Engineer: The target is Entamoeba profilin: MSVIWEEPIYRFVVGPHKGNGGAICGNDGGVWGRSETLDISFEEARACSRIFYHPTTALPFSLSGVSFEVKSISEDETVNWITAKSPKYKCGCTLVETGTGYVIGYYDSPITEEENLKATLQLARHVTERGY

The starting binder is a nanobody: QVQLQESGGGLVQAGDSLRLSCTTSGSTSRIYAMGWFRQAPGEEREFGASIRIYGGTNYADSVKGRFTISRDNAKNTVYLQMNSLKAEDTAVYYCAATRTVFTEVEEKYSYWGQGTQVTVSS

How does it sit, numbering each chain sequentially?

Analyst: All structures and binding changes here are computed predictions, not laboratory measurements. In the binder's CDR3, V101 lies against target N20, T37 and Y106 and shares a backbone hydrogen bond with T37. F102 nestles among target L38, S64, V66 and Y106, while E104, V105 and K108 meet target K90, Y89 and S64, respectively.

In CDR1 and CDR2, Y32 rests on target T37, and Y54 contacts target H17 and N20. Salt bridges join binder R30, R52 and framework D61 to target E36, D108 and K90, respectively.

Engineer: What do R52K and V105Y do to the binder?

Analyst: The candidate ranks lower. R52 paired with target D108 and hydrogen-bonded to the S109 backbone, while V105 leaned on target Y89. The new side chains cannot be placed reliably, so the cause is unclear.

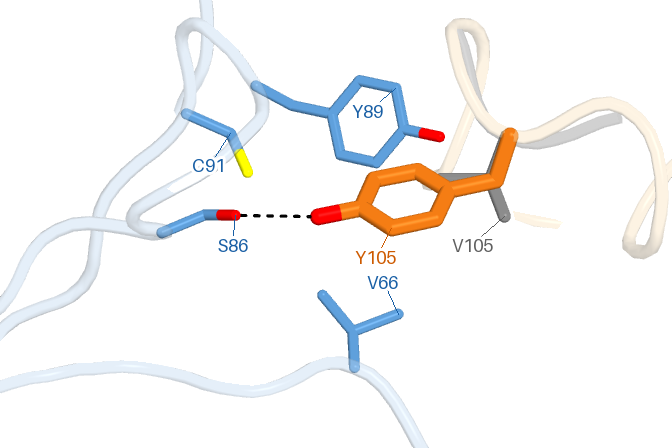
V105Y near target V66, Y89 and C91, with the old side chain gray, the new one orange and target residues blue. Throughout, dashed lines are the polar contacts of just the one model drawn; the text follows the consensus of the predictions, so the two can differ.

Engineer: And E104S with V105F?

Analyst: That is a large predicted loss, with no dependable pose. Serine offers less side chain to lay against target K90, and phenylalanine may crowd target Y89, but their effects cannot be separated.

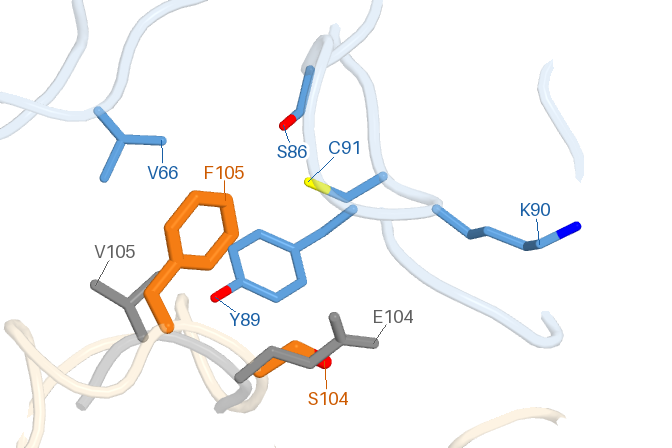
V105F and E104S near target V66, Y89 and K90.

Engineer: How about N58R with E104W?

Analyst: They are predicted to destabilize the complex greatly. N58 in CDR2 only grazed target D108 and S109, and E104 lay along target K90. Both replacements add bulk, which may not fit, though the binding geometry is uncertain.

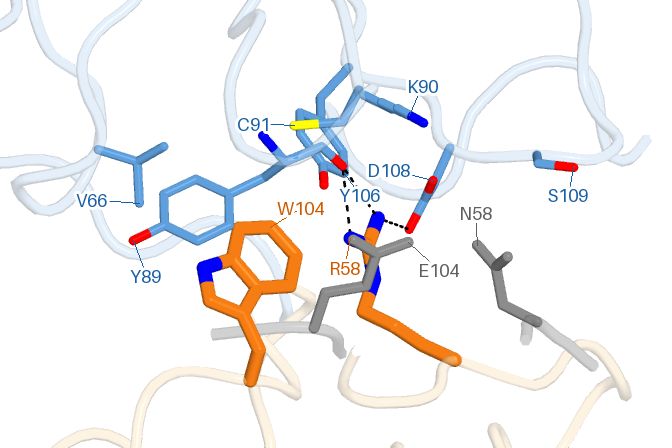
E104W and N58R near target Y89, K90, D108 and S109.

Engineer: What about the smaller side chains of T100S and V101S?

Analyst: This pair ranks lower, so the starting design remains the baseline. T100 merely brushed target T37, whereas V101 fitted against N20, T37 and Y106. No trustworthy pose emerges, but serine plausibly sacrifices valine's nonpolar contact.

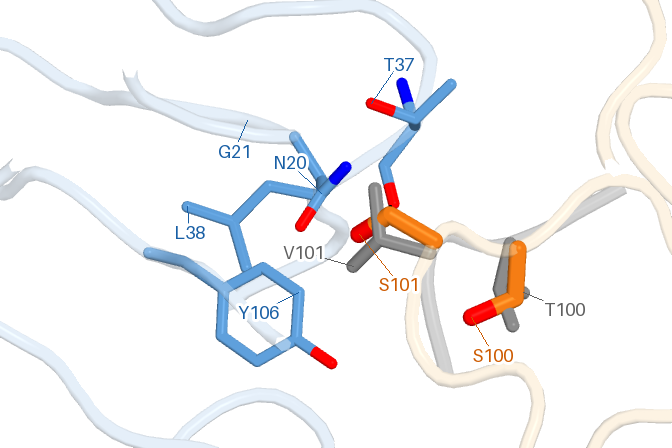
V101S and T100S near target N20, T37 and Y106.

Engineer: What happens with T100D and E104Q?

Analyst: They bring a predicted gain and become the baseline. D100 lightly touches target T37 and S64. Where glutamate rested on target K90, neutral Q104 lies against Y89 and hydrogen-bonds to the K90 backbone, perhaps because its amide can donate a hydrogen. Binder V101 also gains target L38, and F102 gains L63 and F68, suggesting that the pair seats the loop more snugly.

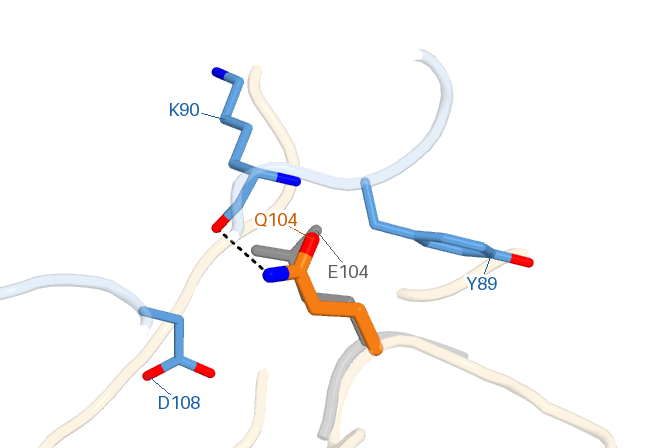
E104Q near target Y89, K90 and D108.

Engineer: From there, what of R52I and F102I?

Analyst: The candidate ranks far lower and has no reliable placement. Isoleucine at 52 cannot keep the salt bridge to target D108. At 102 it probably fills the hydrophobic patch around target L38, L63, V66 and F68 less well than a flat ring. Either could matter.

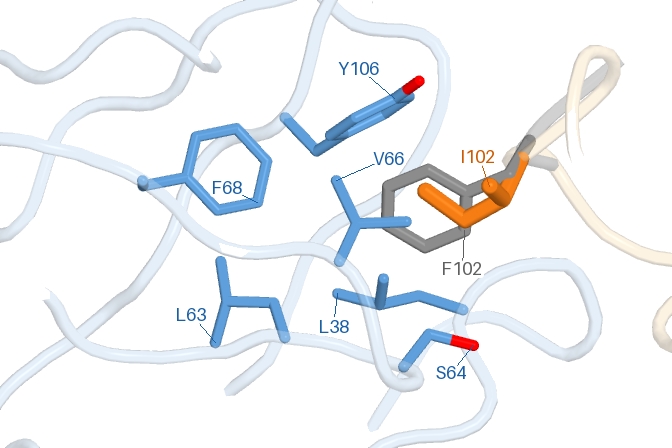
F102I among target L38, L63, V66, F68 and Y106.

Engineer: And N58H with R99K?

Analyst: Together they are predicted to be deleterious. H58 skims target K90 as well as D108 and S109, and CDR3 position 99 still just reaches target T37. These marginal contacts do not explain the loss.

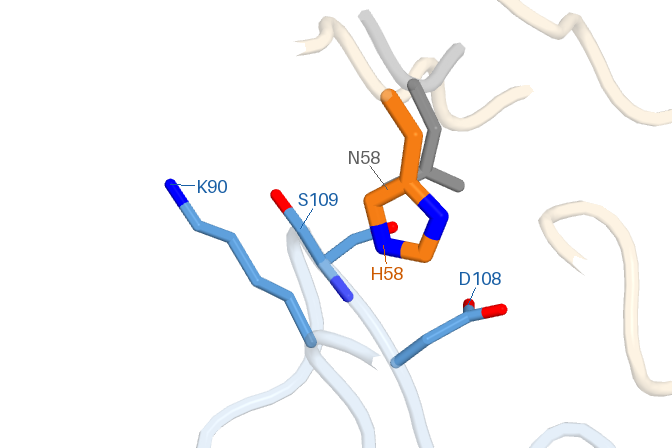
N58H near target K90, D108 and S109.

Engineer: Y32W and F102Y keep both positions aromatic. How do they fare?

Analyst: They rank far below the baseline. Y32 rested on target T37, and F102 occupied the hydrophobic patch. Tryptophan may be too large, or tyrosine's hydroxyl costly to bury, but without a credible pose both ideas are conjecture.

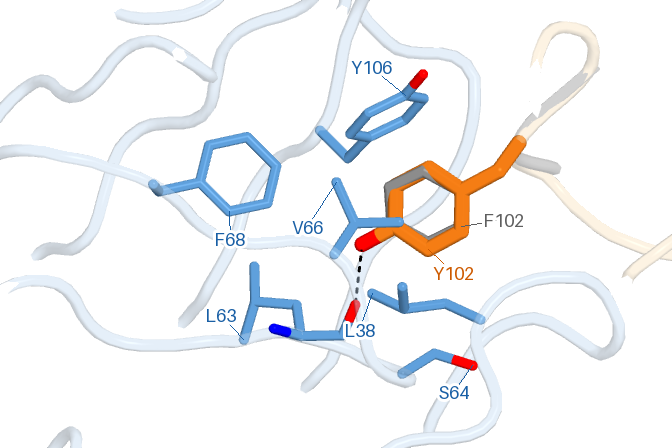
F102Y among target L38, L63, V66, F68 and Y106.

Engineer: What about D100S with Q104E?

Analyst: The result is a predicted loss. Glutamate gives up the hydrogen bond to the target K90 backbone and only grazes Y89 and K90. S100 stays at the edge of target T37, and binder K108 loses a hydrogen bond to target S64. This fits a preference for the amide at 104, although position 100 changes too.

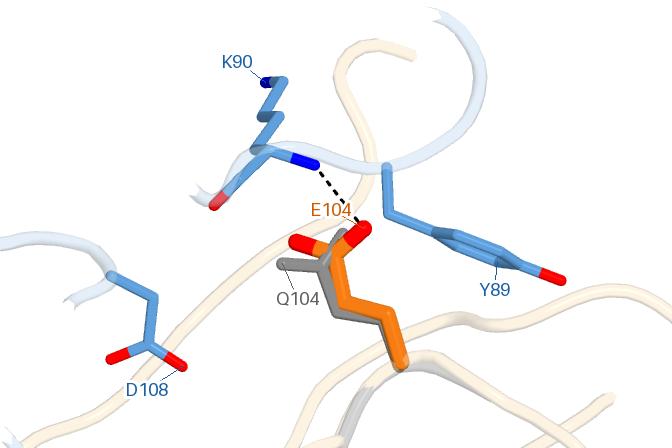
Q104E near target Y89, K90 and D108.

Engineer: And R52K alone?

Analyst: It is predicted to stabilize the complex and is carried forward. Lysine keeps the salt bridge to target D108, adds contact with N20 and restores the starting design's hydrogen bond to the S109 backbone. Its smaller charged tip may fit more easily. Binder Y32 gains a hydrogen bond to target N20, while Y54 and Q104 settle against target H17 and K90. This casts suspicion on V105Y in the earlier pairing, though the baseline differed.

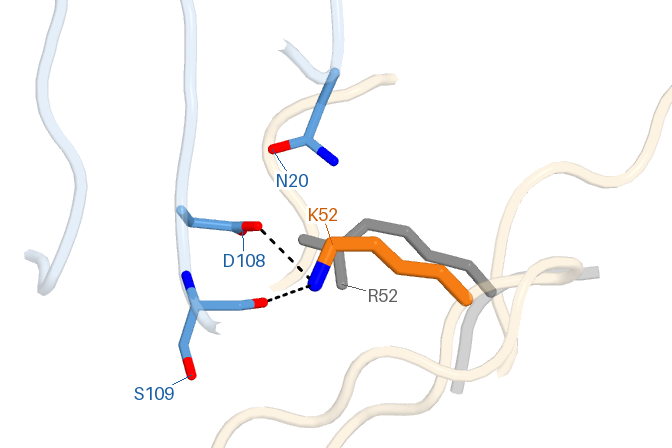
R52K near target N20, D108 and S109.

Engineer: What does T57D do in CDR2?

Analyst: It is predicted to be about neutral and is not kept. Either side chain scarcely reaches target S109. Binder N58 gains a hydrogen bond to target D108 while Y54 loses its packing against target H17, possibly an even trade.

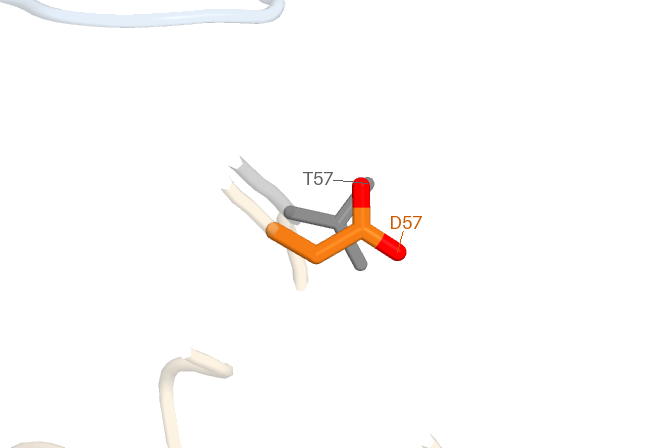
T57D, with no target residue close enough to draw.

Engineer: How about D100P with V105R?

Analyst: A large predicted loss follows, and the pose is unresolved. D100 had little target contact, but proline could distort CDR3. Arginine puts a long, charged chain where compact valine met target Y89. Neither can be singled out.

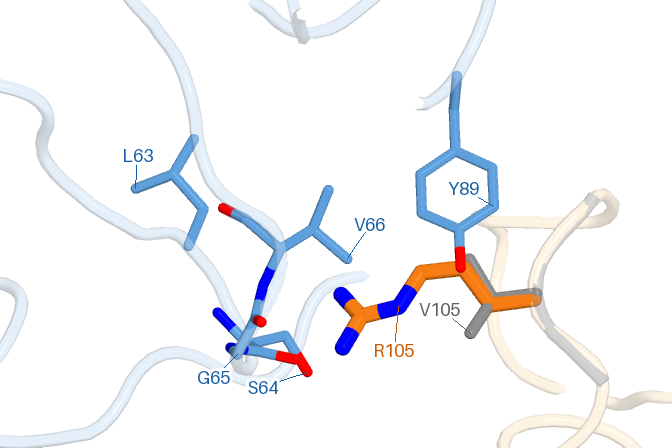
V105R laid onto the earlier design's pose, near target S64, V66 and Y89.

Engineer: And R30S with Q104I?

Analyst: That candidate ranks much lower. S30 loses the salt bridge to target E36. I104 still lies against target Y89 and K90 but lacks the hydrogen bond to the K90 backbone. Binder Y32 and K52 also lose their hydrogen bonds to target N20 and S109, so the missing polar contacts may add up.

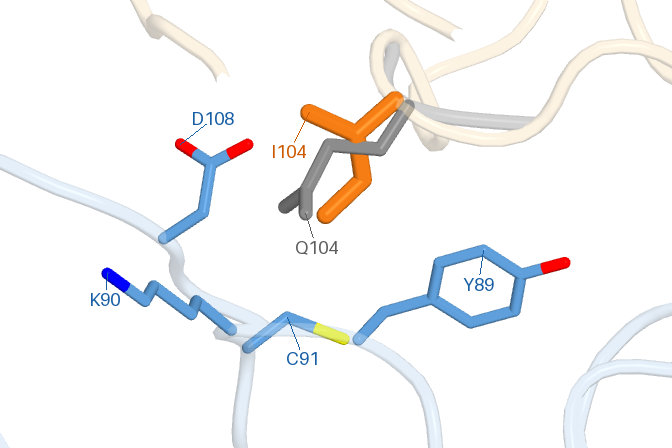
Q104I near target Y89, K90, C91 and D108.

Engineer: What comes of Y54D and R99D?

Analyst: They are predicted to be beneficial and form the new baseline. D54 only skims target H17 and N20, where tyrosine leaned on H17, and position 99 remains peripheral to target T37. Binder F102 adds target C91, while Y32 loses its hydrogen bond to target N20. The more negative charge may help, but the contacts offer no clear explanation.

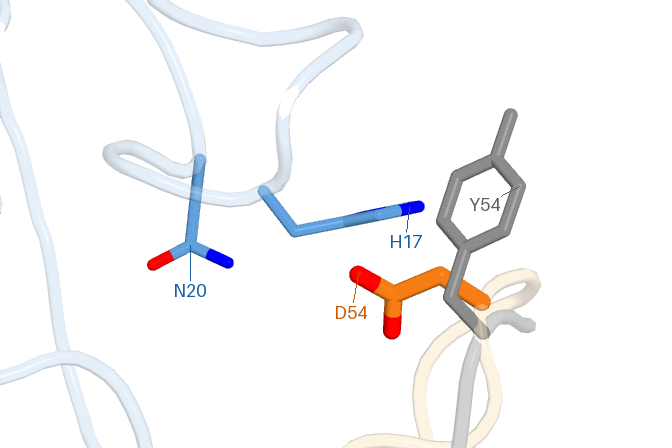
Y54D near target H17 and N20.

Engineer: And R30S by itself?

Analyst: The ranking is essentially unchanged, so R30 stays. In this baseline, neither arginine nor serine holds a steady target contact. That hints that Q104I drove the earlier loss, although R30 still had its salt bridge then.

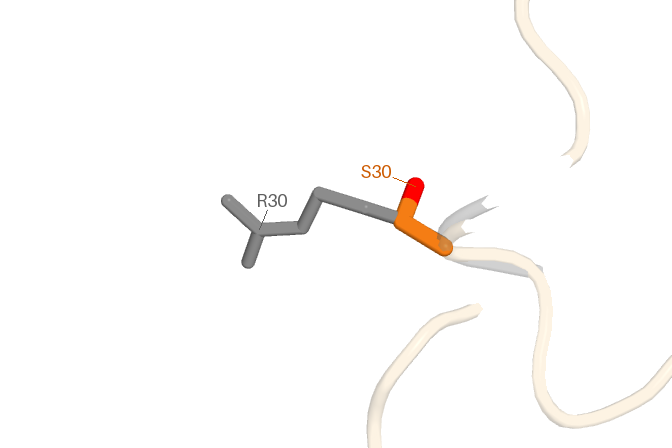
R30S, with no target residue near enough to show.

Engineer: Which design comes out best overall?

Analyst: The one carrying R52K, Y54D, R99D, T100D and E104Q, which ranks far higher than the start and has a confidently predicted interface: QVQLQESGGGLVQAGDSLRLSCTTSGSTSRIYAMGWFRQAPGEEREFGASIKIDGGTNYADSVKGRFTISRDNAKNTVYLQMNSLKAEDTAVYYCAATDDVFTQVEEKYSYWGQGTQVTVSS

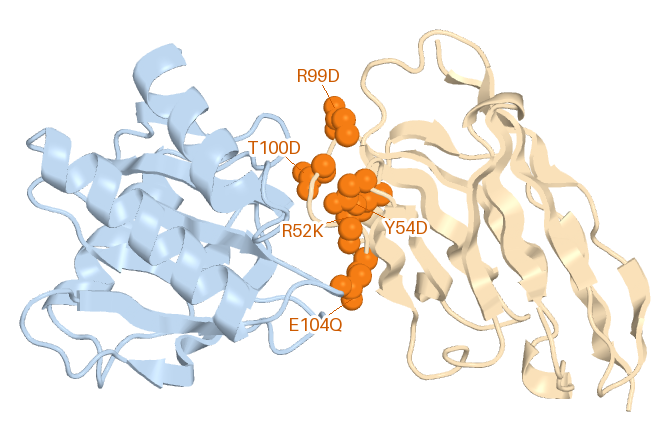
The final complex, with the target pale blue, the binder pale orange and side chains that differ from the start as orange spheres.

Engineer: What does this target want from a binder?

Analyst: The predictions favor a hydrophobic CDR3 center: valine at 101 against target T37, L38 and Y106, and phenylalanine at 102 in the patch formed by target L38, L63, V66, F68, C91 and Y106. Alongside, they favor glutamine at 104, bonding to the target K90 backbone, and compact valine at 105 against Y89.

Around that center, lysine at 52 pairs with target D108 and is the only substitution with an isolated predicted gain. Binder Y32, D61 and K108 retain contacts with target T37, K90 and S64. Aspartates are accommodated at peripheral positions 54, 99 and 100.

The predictions disfavor candidates that shrink V101, replace F102, enlarge V105 or put serine, tryptophan or isoleucine at 104, although each of those warnings rests on paired substitutions.